# Designing a nanobody against a PilZ domain-containing protein

The target is a PilZ domain-containing protein from unclassified Acidobacteriota.

Target sequence: MKINSIVIVNLLAPKQRFFGRLQDISTAGVTVRGIDLDAFEDWIENIQGHEESGVQPTTIFFPLHRVEKIILDEGIGAIPSLSNTFLTKVGCSVEDYLE

Starting nanobody, numbered sequentially along the chain: EVQLVESGGGLVKPGGSLRLSCAASGFSLSNSALAWFRQAPGKEREFVSAISLRGSTYYADSVKGRFTISRDNAKNSLYLQMNSLRAEDTAVYYCAAKEFYRGRLIETYWGQGTLVTVSS

Every structure and outcome here is a computed prediction, with no experimental confirmation.

## 1. S52K/L105Y

Should the S52K/L105Y variant be considered a downgrade from the starting design, our first incumbent? Yes, it is predicted to be a large downgrade.

The binder's S52, in CDR2, grazes target S93 and D96, while its L105, in CDR3, rests against target Y97. With both enlarged, the nanobody cannot be placed reliably on the target. Crowding is plausible, but neither mutation can be singled out.

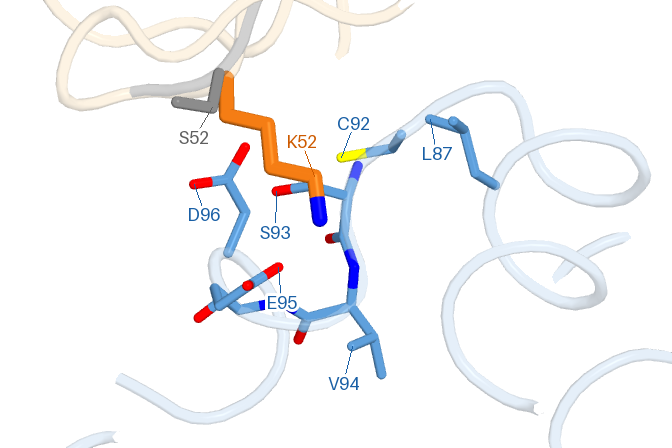
S52K is overlaid on the earlier design's pose, with the old side chain in gray, the new one in orange and target residues, including S93 and D96, in blue. Each close-up shows one of several predicted models, with close polar atoms joined by dashes; the text goes by what most predictions agree on, which may be fewer bonds.

## 2. R54H/K98H

What is your best estimate: does R54H/K98H strengthen, weaken or preserve binding? It greatly strengthens predicted binding, and this variant becomes the incumbent.

In CDR2, H54 replaces the arginine's salt bridge to target E99 with a hydrogen bond. In CDR3, H98 keeps the lysine's packing against target V90 and C92 and adds hydrogen bonds to the target's V90 backbone and Y97. Binder A33 and F37 also gain packing against target C92 and V90, respectively. A compact ring that both packs and hydrogen-bonds seems to suit this largely nonpolar patch, although the gain belongs to the pair of mutations.

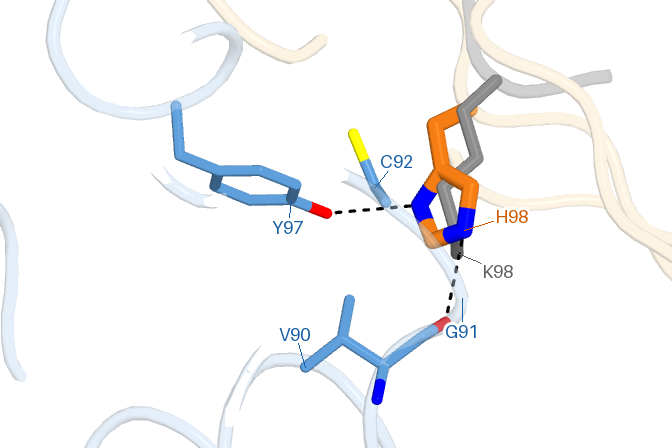
K98H is shown beside target V90, G91, C92 and Y97.

## 3. S52H/L105V

Is the S52H/L105V variant going to bind the target worse? Yes, far worse, according to the prediction.

Histidine puts a ring where the binder's small S52 skims target S93 and D96, and valine shortens the side chain that reaches target Y97. No dependable binding arrangement emerges, perhaps because one residue is too large, the other too short, or both.

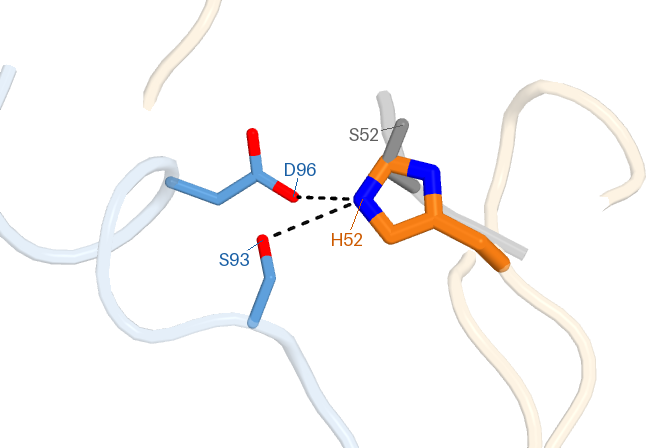
S52H is shown near target S93 and D96.

## 4. F100Y/E107D

What impact does F100Y/E107D have on binding strength? Predicted binding strength falls sharply.

In the incumbent's CDR3, F100 lies against target C92, D96 and Y97, while E107 only brushes target H50. The variant's placement is uncertain, leaving no new contacts to interpret. Tyrosine's added hydroxyl may be hard to accommodate in a packed site, though the shorter acid at 107 could also contribute.

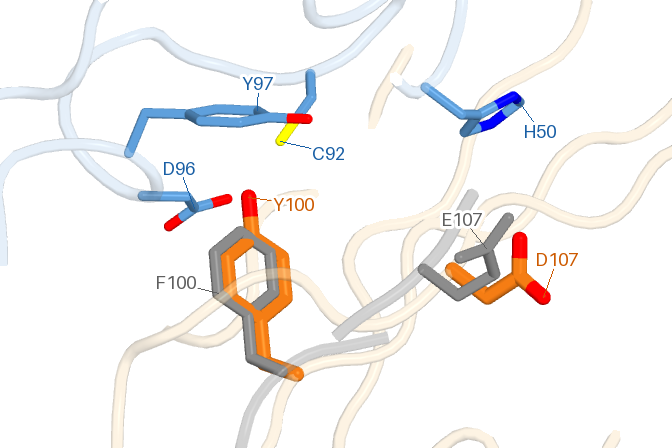
F100Y/E107D is shown with target H50, C92, D96 and Y97.

## 5. H54R/L105I

Would ordering H54R/L105I give you a better binder than the incumbent? No, it is expected to give a worse one.

The restored arginine hardly reaches target D96 and E99, so the histidine's hydrogen bond goes without the original salt bridge returning. Binder I105 still packs against target Y97. Elsewhere, binder H98 loses its hydrogen bond to that tyrosine, and binder A33 and F37 lose the packing gained in variant 2. Either mutation may be nudging the wider interface out of position.

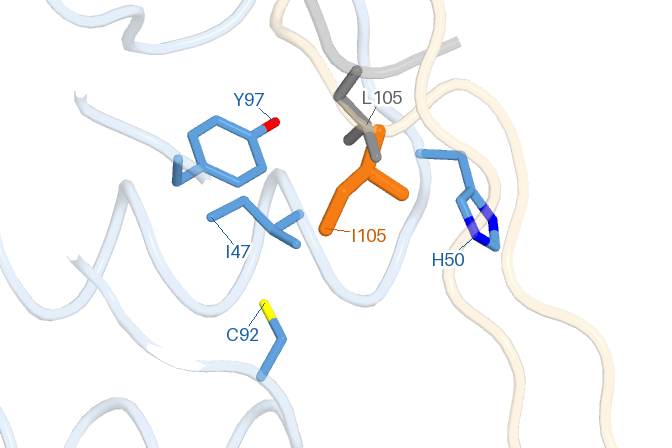
L105I is shown among target I47, H50, C92 and Y97.

## 6. L34F/Y101R

Should we count L34F/Y101R as a downgrade from the incumbent? No, it is a predicted upgrade, and both mutations are carried forward.

Binder position 34, in CDR1, makes only glancing contact with target G91 as either leucine or phenylalanine. Position 101, in CDR3, has no consistent target contact before or after. Binder A33 even loses its packing against target C92, so the contacts do not explain the gain.

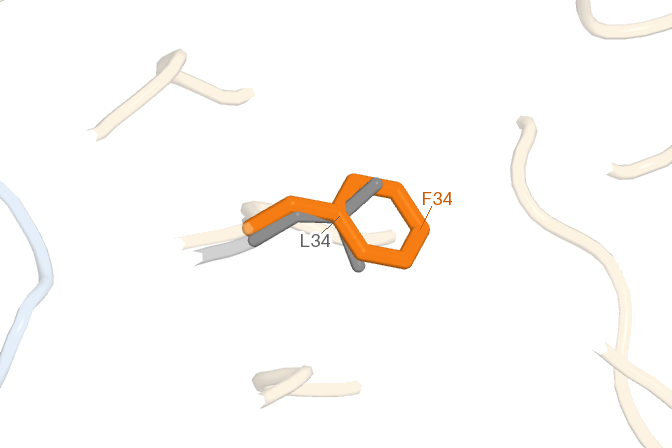
L34F is shown with no target residue close enough to be drawn.

## 7. H98P/F100Y

Would you estimate that H98P/F100Y strengthens, weakens or preserves binding? It weakens binding severely, by the computed estimate.

The incumbent's H98 packs along target V90, G91 and C92, hydrogen-bonding to the backbone there and to target Y97. Proline's side chain cannot make those bonds, and it constrains the loop. F100Y again alters the ring lying against target C92, D96 and Y97. Both variants carrying it lack a convincing pose, so proline need not be the only problem.

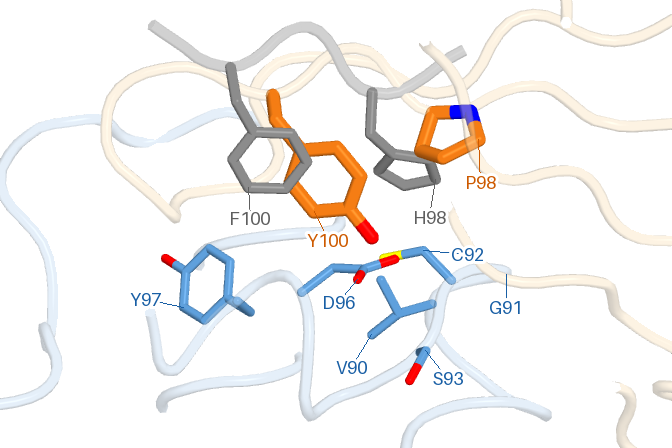
H98P/F100Y is shown with target V90, G91, C92, S93, D96 and Y97.

## 8. S52F/L105H

Will the S52F/L105H variant bind the target worse? Yes, it is predicted to bind much worse.

Phenylalanine adds considerable bulk beside target S93 and D96, while histidine makes the binder's contact with target Y97 more polar. As with the earlier changes to this pair of positions, no trustworthy complex results. Limited room at binder position 52 would fit all three cases, but position 105 changes each time too.

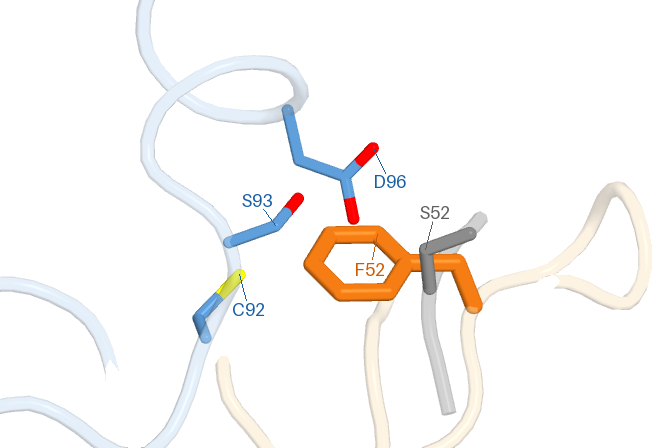
S52F is overlaid on the earlier design's pose beside target C92, S93 and D96.

## 9. L105W/T108I

How does L105W/T108I affect binding strength? Predicted binding strength increases, making this variant the incumbent.

Binder W105 gives up the leucine's packing against target Y97 and finds no steady partner. Further along CDR3, I108 trades the threonine's hydrogen bond to target H50 for light contact with target I47 and Y97. Meanwhile, binder H98 gains packing against target Y97. The loop may settle more favorably, since the mutated residues' own contacts offer little explanation.

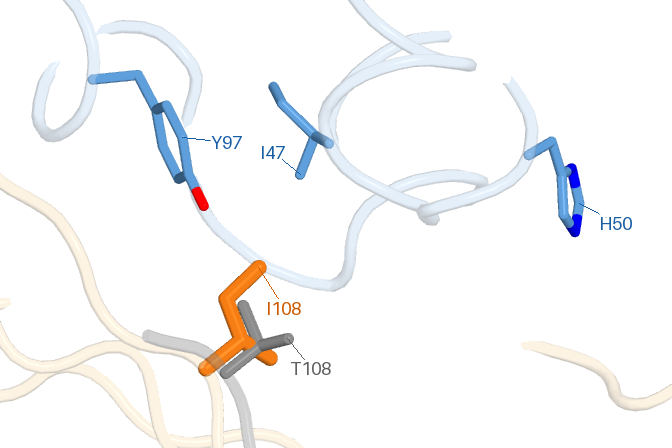
T108I is shown near target I47, H50 and Y97.

## 10. F100H/R104H

Would ordering F100H/R104H get you a better binder than you have now? No, the prediction is for a worse binder.

The incumbent's R104, in CDR3, packs against target R33, bringing two positive charges together. H104 keeps that packing and hydrogen-bonds to the target's R33 and E99 backbone, and binder I108 gains contact with target H50. However, binder H100 retains only target D96, losing C92 and Y97. The lost phenylalanine packing appears to outweigh the new bonds.

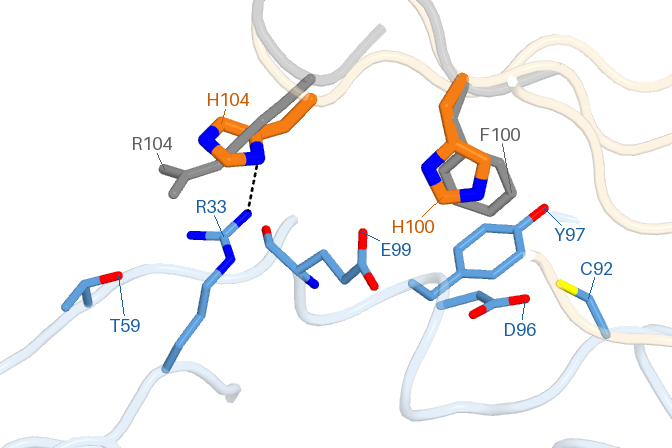
F100H/R104H is shown with target residues including R33, C92, D96, Y97 and E99.

## 11. L53Y/F100W

Is L53Y/F100W a downgrade from the incumbent? Yes, a steep one, as modelled.

In CDR2, L53 packs against target D96 and hydrogen-bonds to it through the binder's backbone. Y53 keeps the packing but loses that bond, instead packing against and hydrogen-bonding to target E99. Binder W100 leaves target C92 and Y97 and scarcely meets D96. Tryptophan may be too large for the site phenylalanine occupies, though either mutation could be costly.

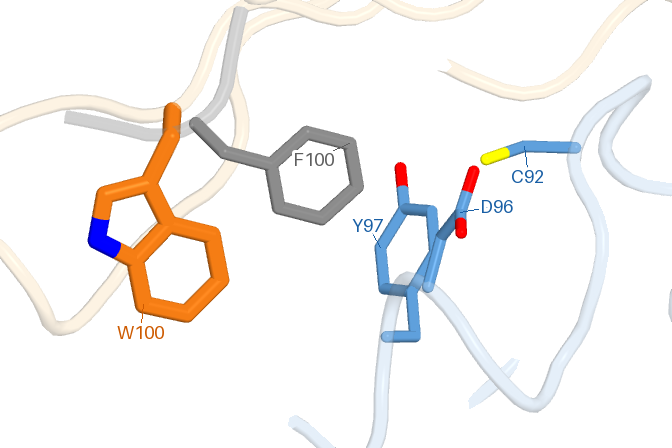
F100W is shown beside target C92, D96 and Y97.

## 12. L53E/Y58F

By your best estimate, does L53E/Y58F strengthen, weaken or preserve binding? It greatly weakens predicted binding.

Binder E53 loses both interactions with target D96 and brings a negative charge close to target E99. F58, also in CDR2, preserves the tyrosine's packing against target L87 and S93. Binder W105 and I108 pick up target E52 and H50, respectively, while binder H98 stops packing against target Y97. Placing an acid beside an acidic patch is the likelier cause, although it is not tested alone.

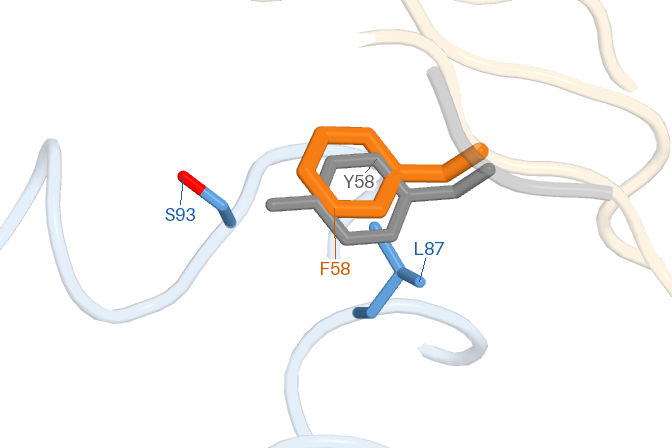
Y58F is shown beside target L87 and S93.

## 13. F34L/H98K

Is the F34L/H98K variant going to bind worse? Yes, it is expected to bind far worse.

Both mutations restore starting residues, and the nanobody no longer has a well-defined position on the target. Binder F34 merely grazes target G91, whereas H98 packs against target V90, C92 and Y97 and hydrogen-bonds within that patch. Exchanging this ring for a flexible, charged lysine is therefore the more plausible source of the loss.

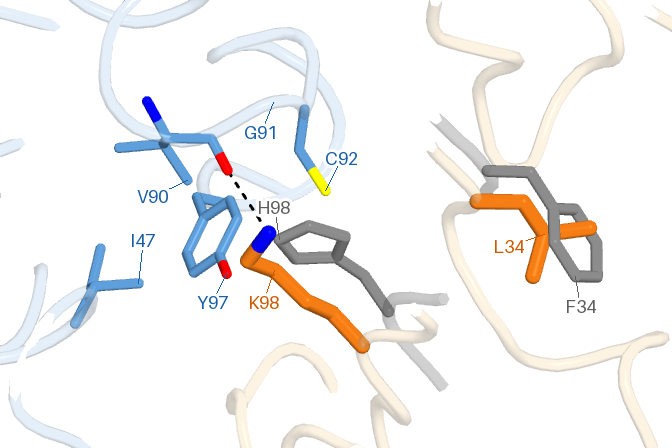
F34L/H98K is shown with target I47, V90, G91, C92 and Y97.

## 14. F34Q/L53K

What does F34Q/L53K do to binding strength? Predicted binding strength is essentially unaffected, and the incumbent stays.

Binder Q34 touches target G91 as lightly as phenylalanine does. K53 retains the backbone hydrogen bond and packing with target D96, and adds packing and a salt bridge with target E99. Lysine's hydrocarbon stem apparently stands in for leucine while its charge suits the acidic surroundings. The salt bridge may be worth little, or F34Q may cancel its benefit.

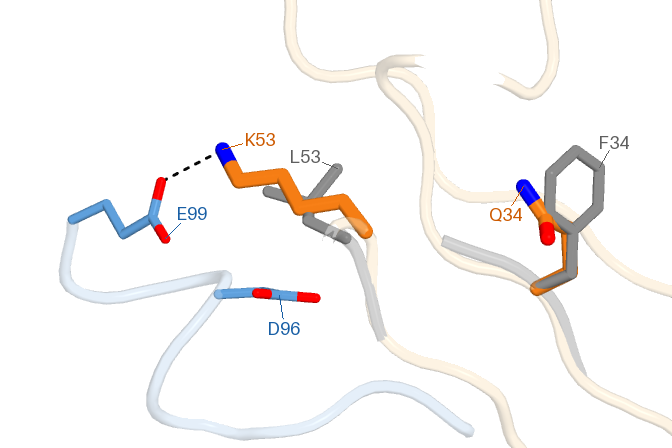
F34Q/L53K is shown with target D96 and E99.

## 15. S52K/R104N

Would ordering S52K/R104N give you a better binder? No, it is predicted to give a much worse one.

Binder K52 presses against target S93 and D96, which serine only skims. N104 removes the charge repulsion with target R33 but also most of the contact, and binder I108 gains packing against target H50. These contacts do not clearly explain the drop. Still, every variant that enlarges S52 fares badly, now including one that leaves position 105 alone, which suggests a need for a small residue.

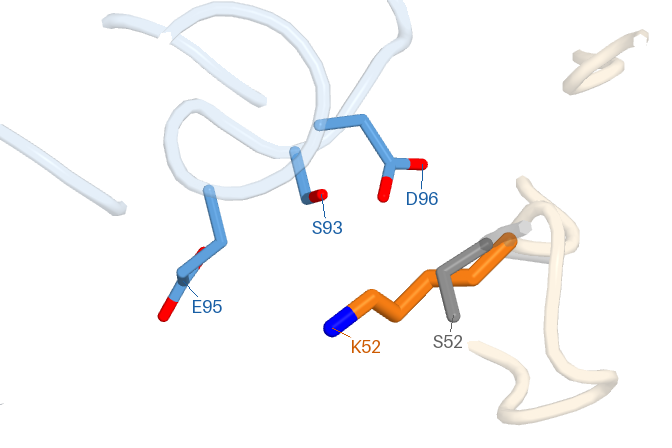
S52K is shown near target S93, E95 and D96.

## 16. F100M/R104W

Should F100M/R104W be considered a downgrade from the incumbent? Yes, it is a predicted downgrade.

Binder M100 still packs against target Y97 but loses C92 and D96. W104 gives up target R33 without finding another stable contact, while binder I108 again gains target H50. Both mutations shed packing, and the methionine's losses suggest that position 100 needs phenylalanine's flat shape as well as its hydrophobicity.

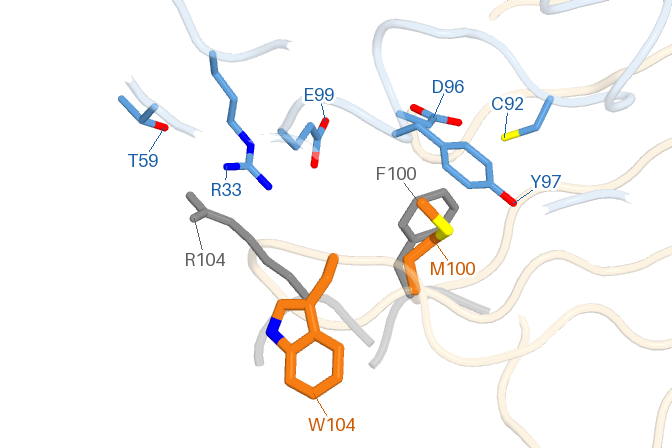
F100M/R104W is shown with target residues including R33, C92, D96 and Y97.

## The final design and what the target favors

The best design is variant 9, predicted to bind far better than the start and modelled with a confident interface. It accumulates R54H/K98H, L34F/Y101R and L105W/T108I.

Final sequence: EVQLVESGGGLVKPGGSLRLSCAASGFSLSNSAFAWFRQAPGKEREFVSAISLHGSTYYADSVKGRFTISRDNAKNSLYLQMNSLRAEDTAVYYCAAHEFRRGRWIEIYWGQGTLVTVSS

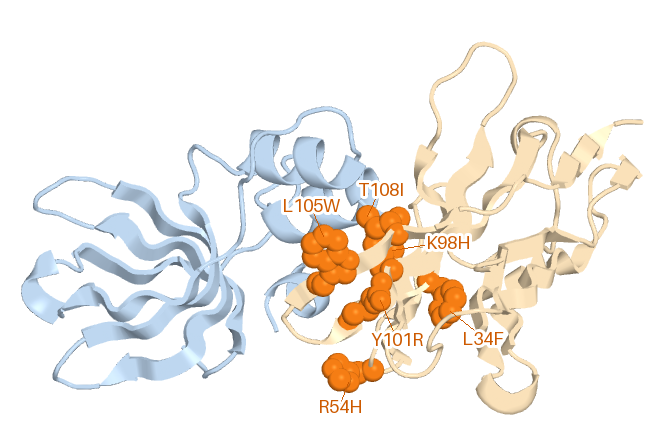
The whole final complex is shown with the target in pale blue, the binder in pale orange and the side chains that differ from the start as orange spheres.

The predictions favor a binder that covers the target from L87 to E99. Binder A35 and the framework residues F37 and F47 gather around target G91, with the rings extending to target L87, T88 and V90, while binder Y58 covers target L87 and S93. In CDR3, the favored pairing is histidine at 98, which packs and hydrogen-bonds at target V90 and Y97, and phenylalanine at 100, which spans target C92, D96 and Y97. Binder I106 adds nonpolar packing against that same tyrosine.

In CDR2, the predictions favor a small serine at 52, a histidine at 54 that hydrogen-bonds to target E99, and a residue at 53 that preserves the backbone bond to target D96, as leucine and lysine do. Binder F34, R101, W105 and I108 arrive in favorable pairs but make little direct contact, so their individual value is uncertain.

The predictions argue against enlarging binder position 52, placing an acid at 53, or replacing H98 or F100, though each lesson is inferred from paired mutations. In these variants, new hydrogen bonds elsewhere do not make up for lost packing against target C92 and Y97.